A binder for chloroplastic FAD synthetase 1 (RIBF1) of Arabidopsis thaliana faces a chemically mixed site. Aromatic and aliphatic side chains lie among loops rich in arginine and exposed backbone, so the problem is to cover nonpolar surface without leaving buried polar groups unpaired. The binder here is a nanobody of 123 residues.

Target sequence: AEGLSPVAGGIVALGKFDALHIGHRELAIQAARIGTPYLLSFVGLAEVLGWKPRAPIVAKCDRKRVLSSWASYCGNIAPVEFEIEFASVRHLNPQQFVEKLSRELRVCGVVAGENYRFGYRASGDASELVRLCKDFGISAYIINSVMDKNQVSVNTEEEDSKSKERGQVSSTRVRHALAAGDVRYVTELLGRPHRVISRTRTQDLTSKRGRISLQTSSLLNLPPGNGVYKACSLIVGDKHPISCKVIVDTSNLYIETEEERFHNSDESQEFQLLGIEFG

Starting nanobody: ELQLVESGGGLVQAGGSLTVSCAASGFTFDYYAMGWSRQAPGKERELVAAITNGGGTGYADTVKGRFTISRDNAKNTLYLQMNSLKPEDTAMYYCAAKPSYWQFDIDEDFDYWGQGTQVTVSG

In silico complex, binder last:
Amino acid sequence: AEGLSPVAGGIVALGKFDALHIGHRELAIQAARIGTPYLLSFVGLAEVLGWKPRAPIVAKCDRKRVLSSWASYCGNIAPVEFEIEFASVRHLNPQQFVEKLSRELRVCGVVAGENYRFGYRASGDASELVRLCKDFGISAYIINSVMDKNQVSVNTEEEDSKSKERGQVSSTRVRHALAAGDVRYVTELLGRPHRVISRTRTQDLTSKRGRISLQTSSLLNLPPGNGVYKACSLIVGDKHPISCKVIVDTSNLYIETEEERFHNSDESQEFQLLGIEFG
Amino acid sequence: ELQLVESGGGLVQAGGSLTVSCAASGFTFDYYAMGWSRQAPGKERELVAAITNGGGTGYADTVKGRFTISRDNAKNTLYLQMNSLKPEDTAMYYCAAKPSYWQFDIDEDFDYWGQGTQVTVSG
């Protein structure tokens, strides 16, 4: 007999979890209300399909921290990300995918947004997901889209047209807000400050004239647009965050702080991971 | 290099019809979800319609029943048929593409954009 899959008996949230924004968090919250929450992610899409890769919104190494922070919303059980190689599902039609969820992965249920599409050539929709899940004995829960702040707090004294300028929370909206340097808006969309991770040479962590200089090429995820960001935090290892100012330009990221040295106790390591929180 | 070139915009009388099209090149068209967005002066860009590589469609409420998105994968061309046009439909219309072969959330915005084609509805 086959061993149990890591997600057996769980409730799997379906979607693209590139940003881990508040809409993604809502899927995890709903999964947690039903059972053990998982996020199902595909890996290898760009390689298989020949797409140009782009900087991720959340650094791969930082995803677990973000998901752990959702535990308080999820009944003290942080959702776990389960990765599927895209090559293994590339050609599955919607029915075959749901069959895989039921028979191979043995999930108990799925949670998806109302506009979700899936399967070969994105041929399945949320209605089809519900029908197929019923056929294969899995529960399916369709969740309304999470709207940007203020769409549900319409001023009753004003006309609706003025109160509906914001739409659905999305990864694209996060990317646009980041590009605009609007880190406060990014925080609203993500439900957390945006954290940029740099793989930094240990020698570069020594402040020179109150400034650390990093190349943008060392960043593992998408920084905000060029600008000056005064209310940032620098995270080095497990140490207490250090208040800082960050200046972002096309080629470099400059960190200004009172601290002169930022390295762990083992200075022999060539590289360290550095976290920079904006806002 | 990925290119999206819109055409077919113009001036049209209220109540009339217009088809805009988008010629795509430099990528495997079948591996992309496509869409039309529009931006009126002084307004934010809004998604009008989207279509998956397998032909599934979604529409903004403001255009449902009046607009039809379609694609011809053999010709690498995206279309938007606009009927019963209103002055409120006046905008620059942008073709858009997103790498999305297997899964797609129709409410997501797009990664690549054309230069746009102007549609003006008078009357």

All structures and binding effects described here come from computation, and none from experiment. Residues are numbered sequentially along each chain, without an antibody numbering scheme. Each step mutates the parent sequence, meaning the best design so far, and is judged against it.

Step 1. Model output for G56->E in CDR2: greatly impaired binding to the target. In the parent sequence, G56 only grazes target R117. A glutamate might be expected to pair with that arginine, yet the variant has no reliable docking arrangement. The contacts do not explain the loss, though a long side chain may fit poorly here. G56 stays.

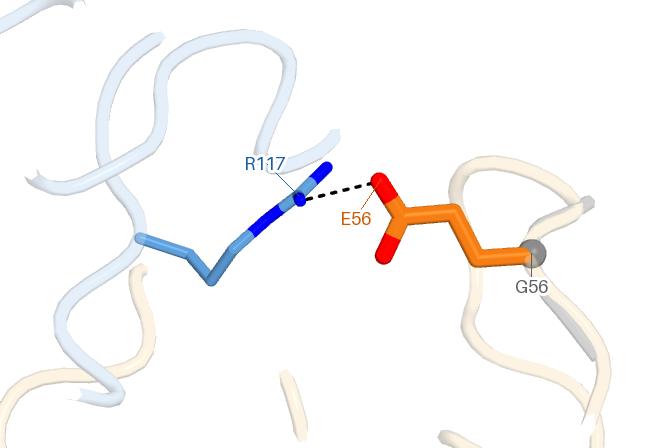
G56->E beside target R117, with the parent overlaid on the new pose, the old side chain in gray, the new one in orange and the target in blue. Throughout, dashed lines are the polar contacts of just the one model drawn; a bond that most other predictions lack is treated as absent in the text.

Step 2. The variant with G56->W in CDR2 and Y101->Q in CDR3 is predicted to bind far less avidly than the parent sequence. Binder Y101 lies against target L49, W51, Y120 and R121, hydrogen bonds to Y120, and pairs its backbone with R121 and A122. Glutamine lacks the broad ring that covers this patch, while tryptophan adds considerable bulk near target R117. The variant cannot be placed with confidence, and either mutation could be responsible. Neither is kept.

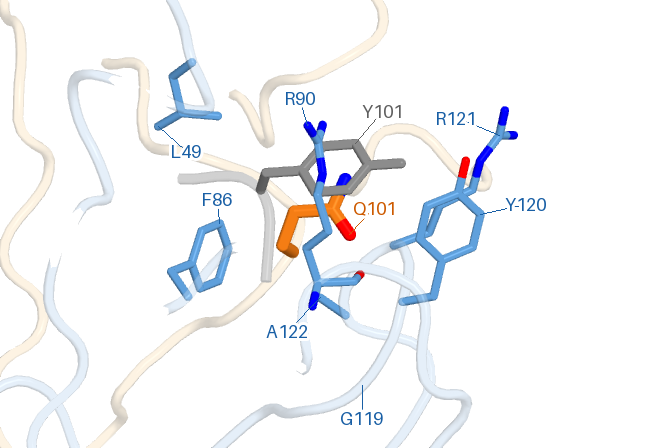
Y101->Q with target L49, F86, R90 and G119 through A122.

Step 3. With N53->D in CDR2 and P99->V in CDR3, the modelled interaction is severely weakened. Binder N53 rests against target R121 and hydrogen bonds to it through the backbone, and binder P99 touches target W51. Aspartate introduces a charge, and valine removes the proline ring that may help shape CDR3. No dependable pose emerges, and this step alone cannot separate the two effects. The parent sequence is unchanged.

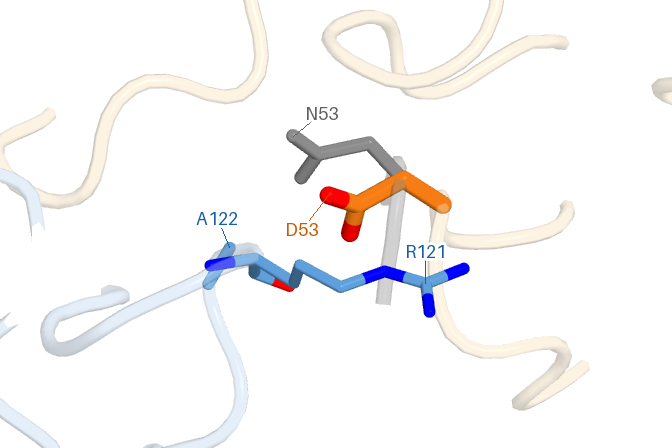
N53->D with target R121 and A122.

Step 4. For the variant with G56->S in CDR2 and D107->S in CDR3, the interface is computed to bind much better. S56 hydrogen bonds to target R117, which glycine only brushed. D107 hardly reached target N115 and Q168, whereas S107 hydrogen bonds to both and sits against N115. Elsewhere, binder T52 and Q103 gain hydrogen bonds to the backbone of target A122 and G15 respectively, and binder D105 gains one to target Q168. Binder Y32 loses contact with target W51.

Small hydroxyl side chains seem to suit these polar loops, perhaps because they offer hydrogen bonds while allowing a close approach. The credit belongs to the pair, and both mutations enter the parent sequence.

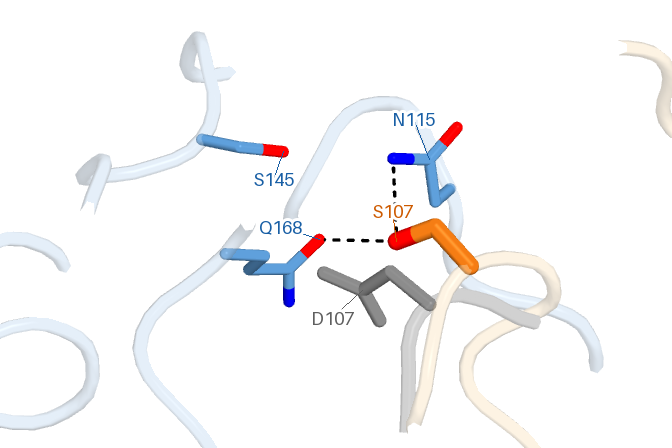
D107->S with target N115, S145 and Q168.

Step 5. W102->V in CDR3 sharply diminishes predicted affinity. The tryptophan fills a pocket lined by target F42, F86, V89, R90, F97, F118 and G119, and hydrogen bonds to the backbone of V89 and G119. Valine is nonpolar but probably much too small to span this aromatic cavity, and its side chain cannot donate a hydrogen bond. The variant finds no convincing position on the target, and W102 is retained.

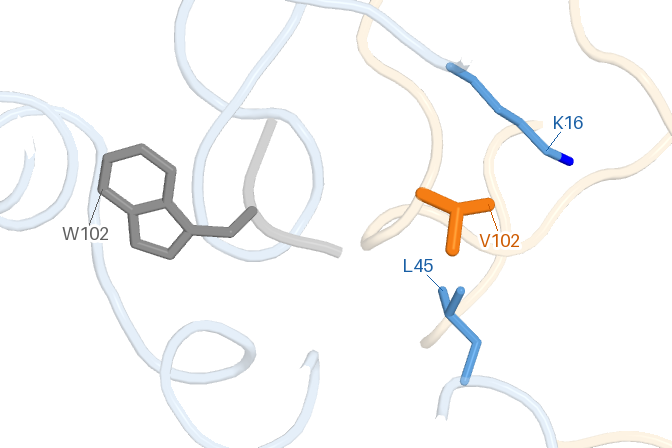
W102->V with target K16 and L45, the parent overlaid on the new pose.

Step 6. The computed effect of N53->D alone is a large reduction in target engagement. The asparagine's contacts with target R121 give way to an uncertain pose. This mutation is therefore damaging without P99->V, whose own effect remains unknown. Aspartate is nearly the same size as asparagine, which points to the added charge or the lost amide donor as the cause. A neighbouring arginine does not guarantee that an acid will be accommodated, and the mutation is dropped.

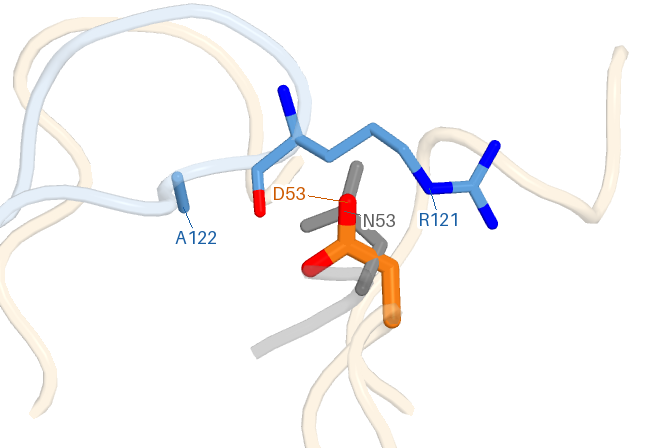
N53->D beside target R121 and A122.

Step 7. Model output for S107->D with D111->M, both in CDR3: strongly impaired binding. The first mutation removes the serine that hydrogen bonds to target N115 and Q168. The second removes a carboxylate that forms a salt bridge with target R54, a role that neutral methionine cannot fill. Both losses are plausible causes, but the new complex is too uncertain to show which matters more. The parent sequence stands.

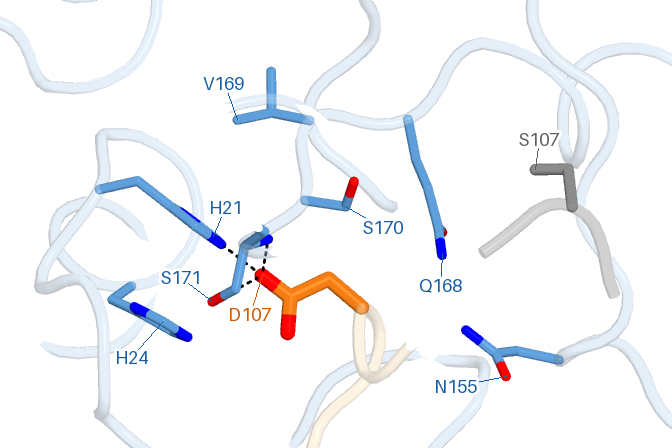
S107->D with target H21, H24, N155 and Q168 through S171, the parent overlaid on the new pose.

Step 8. The W102->I variant is expected to bind far less avidly than the parent sequence. Isoleucine is a carbon larger than valine, but again no trustworthy pose results. Hydrophobicity alone appears insufficient for the pocket around target F42, F86 and F97, which probably needs the indole's size, flat shape or hydrogen bond donor. W102 stays.

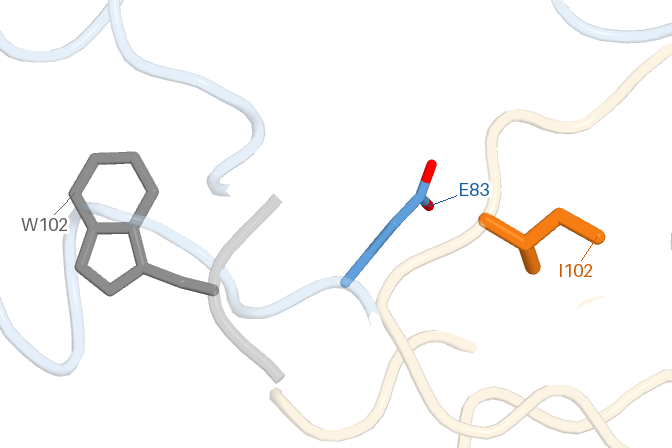
W102->I with target E83, the parent overlaid on the new pose.

Step 9. With D109->S in CDR3, the predicted interaction is greatly weakened. Binder D109 lies against T172 and forms a salt bridge with R173, both in a target helix. Serine has no charge and offers little surface for packing, so it may give up the aspartate's hold on this helix without supplying a substitute. Its complex is poorly defined, and the mutation is discarded.

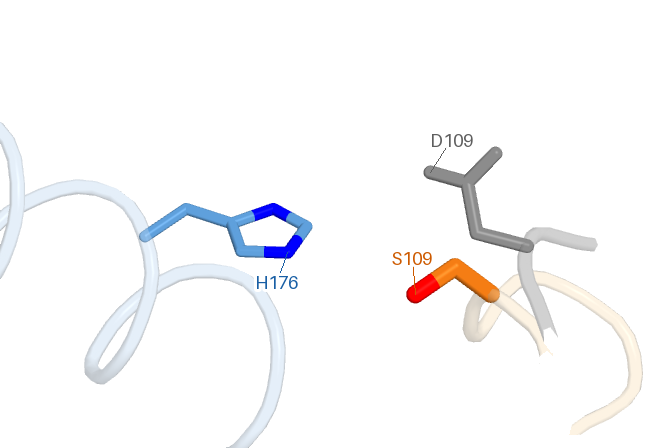
D109->S with target H176, the parent overlaid on the new pose.

Step 10. For the N53->S variant, the modelled interface binds better. Serine keeps the backbone hydrogen bond and the packing with target R121, and adds a further hydrogen bond to that residue. The gain comes even though binder D30 loses its salt bridge to the same arginine. Taken with the aspartate result, this suggests that position 53 suits a compact, neutral side chain able to hydrogen bond. S53 joins the parent sequence.

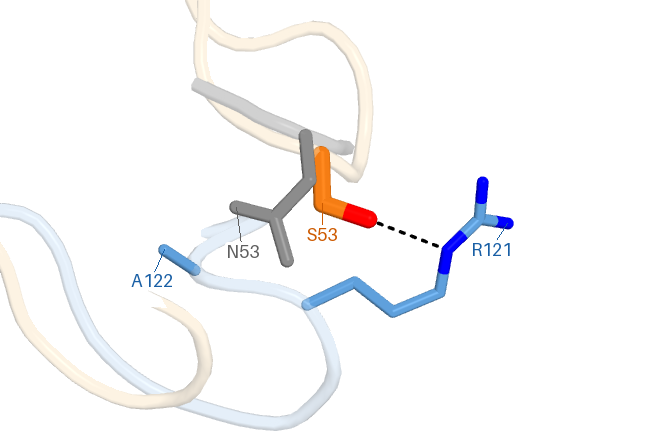
N53->S with target R121 and A122.

Step 11. G58->W in CDR2 seems to enhance predicted affinity. Glycine makes only glancing contact with target R117, whereas tryptophan reaches target N115 and hydrogen bonds to it. CDR3 also adjusts: binder W102 gains a hydrogen bond to the backbone of target R90, Q103 shifts its packing from target K16 to G15, and F104 settles against target A122. In exchange, binder K98 loses a hydrogen bond to target T172, and Y101 loses its packing against target Y120. The benefit may come from the new reach, from these adjustments or from both. W58 is carried forward.

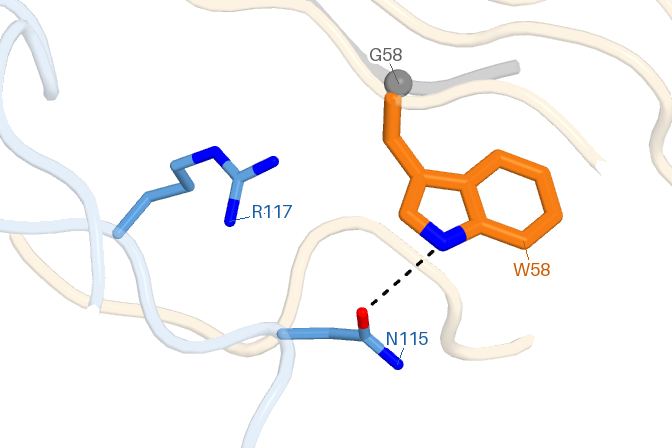
G58->W with target N115 and R117.

Step 12. With D109->L, computed target engagement is comparable to that of the parent sequence. Aspartate here hydrogen bonds to target S170 as well as contacting T172 and pairing with R173. Leucine gives up the S170 bond and the salt bridge, but lies against T172 and H176 and makes a backbone hydrogen bond to T172. Binder Q103 also gains contact with target F118, while binder D111 loses a hydrogen bond to T172.

Nonpolar packing on this helix apparently compensates for the lost charge pair, something serine probably could not do in the earlier parent sequence. With no net gain, D109 stays.

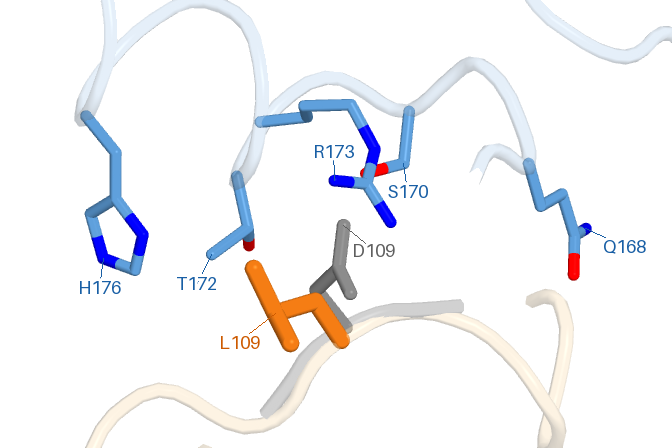
D109->L with target Q168, S170, T172, R173 and H176.

Step 13. Model output for T57->K in CDR2: essentially unaltered binding. Both residues hydrogen bond to target R117 through their own backbone, which probably explains why a longer, charged side chain makes so little difference. Binder Q103 again picks up contact with target F118, without evident benefit. The parent sequence keeps T57.

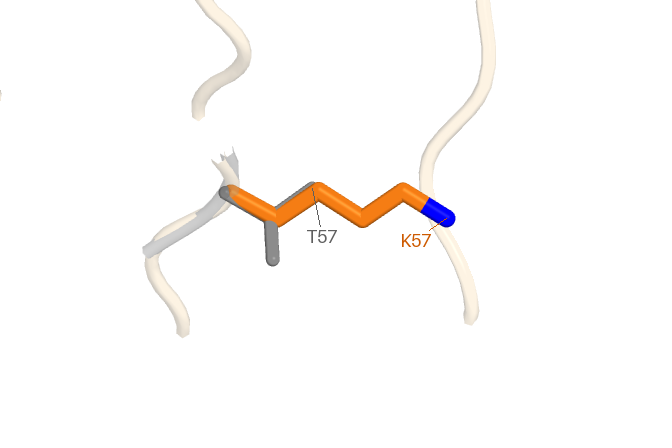
T57->K, with no target residue close enough to be drawn.

Step 14. The variant with Q103->I and F104->E in CDR3 is predicted to bind less avidly than the parent sequence. Binder Q103 fits against target G15, F42 and Y116, hydrogen bonding to Y116 and the G15 backbone. Binder F104 pairs its backbone with target R117 and touches A122. In the variant the two positions roughly trade places. I103 takes over the contacts with R117 and A122, while E104 lies against G15 and K16 and hydrogen bonds to target H24 and the backbone of K16 and F17.

The shift spreads along the loop. Binder W102 loses its hydrogen bonds to target V89 and R90, and Y101 leaves target W51 while gaining F86 and Y120. Binder D30 also comes to rest against target R121. The new contacts apparently do not repay the disturbance around the pocket, though neither mutation can be blamed separately. Both are rejected.

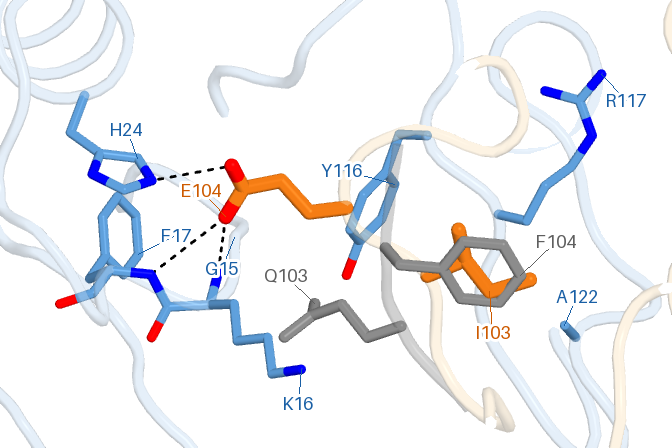
Q103->I and F104->E with target G15, K16, F17, H24, Y116, R117 and A122.

The best design overall comes from step 11 and carries N53->S, G56->S, G58->W and D107->S. Its interface is modelled with confidence, and it is predicted to bind far better than the starting nanobody.

Final sequence: ELQLVESGGGLVQAGGSLTVSCAASGFTFDYYAMGWSRQAPGKERELVAAITSGGSTWYADTVKGRFTISRDNAKNTLYLQMNSLKPEDTAMYYCAAKPSYWQFDISEDFDYWGQGTQVTVSG

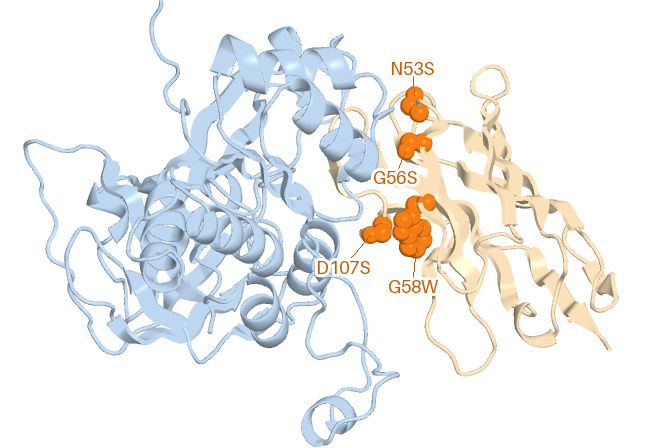
The whole final complex, with the target in pale blue, the binder in pale orange and the side chains that differ from the start as orange spheres.

The predictions favor a binder whose CDR3 places W102 in the target's aromatic pocket, with Y101 against target L49 and W51 and Q103 hydrogen bonding to target G15 and Y116. The evidence is firmest for W102, since its neighbours are mutated only in pairs. Around this core, CDR2 and CDR3 hold the target segment from N115 to A122 through backbone hydrogen bonds. Small, neutral hydroxyl side chains are favored at binder position 53 and, jointly, at 56 and 107, while position 58 has room for a tryptophan that reaches target N115. Position 109 can use either an aspartate that pairs with target R173 or a leucine that packs against the same helix, and position 57 accepts threonine or lysine.

The predictions disfavor smaller aliphatic residues at 102, serine at 109 and the paired replacement of Q103 and F104 that shifts the loop. They also disfavor aspartate at 53 and glutamate at 56, despite the target arginines beside them.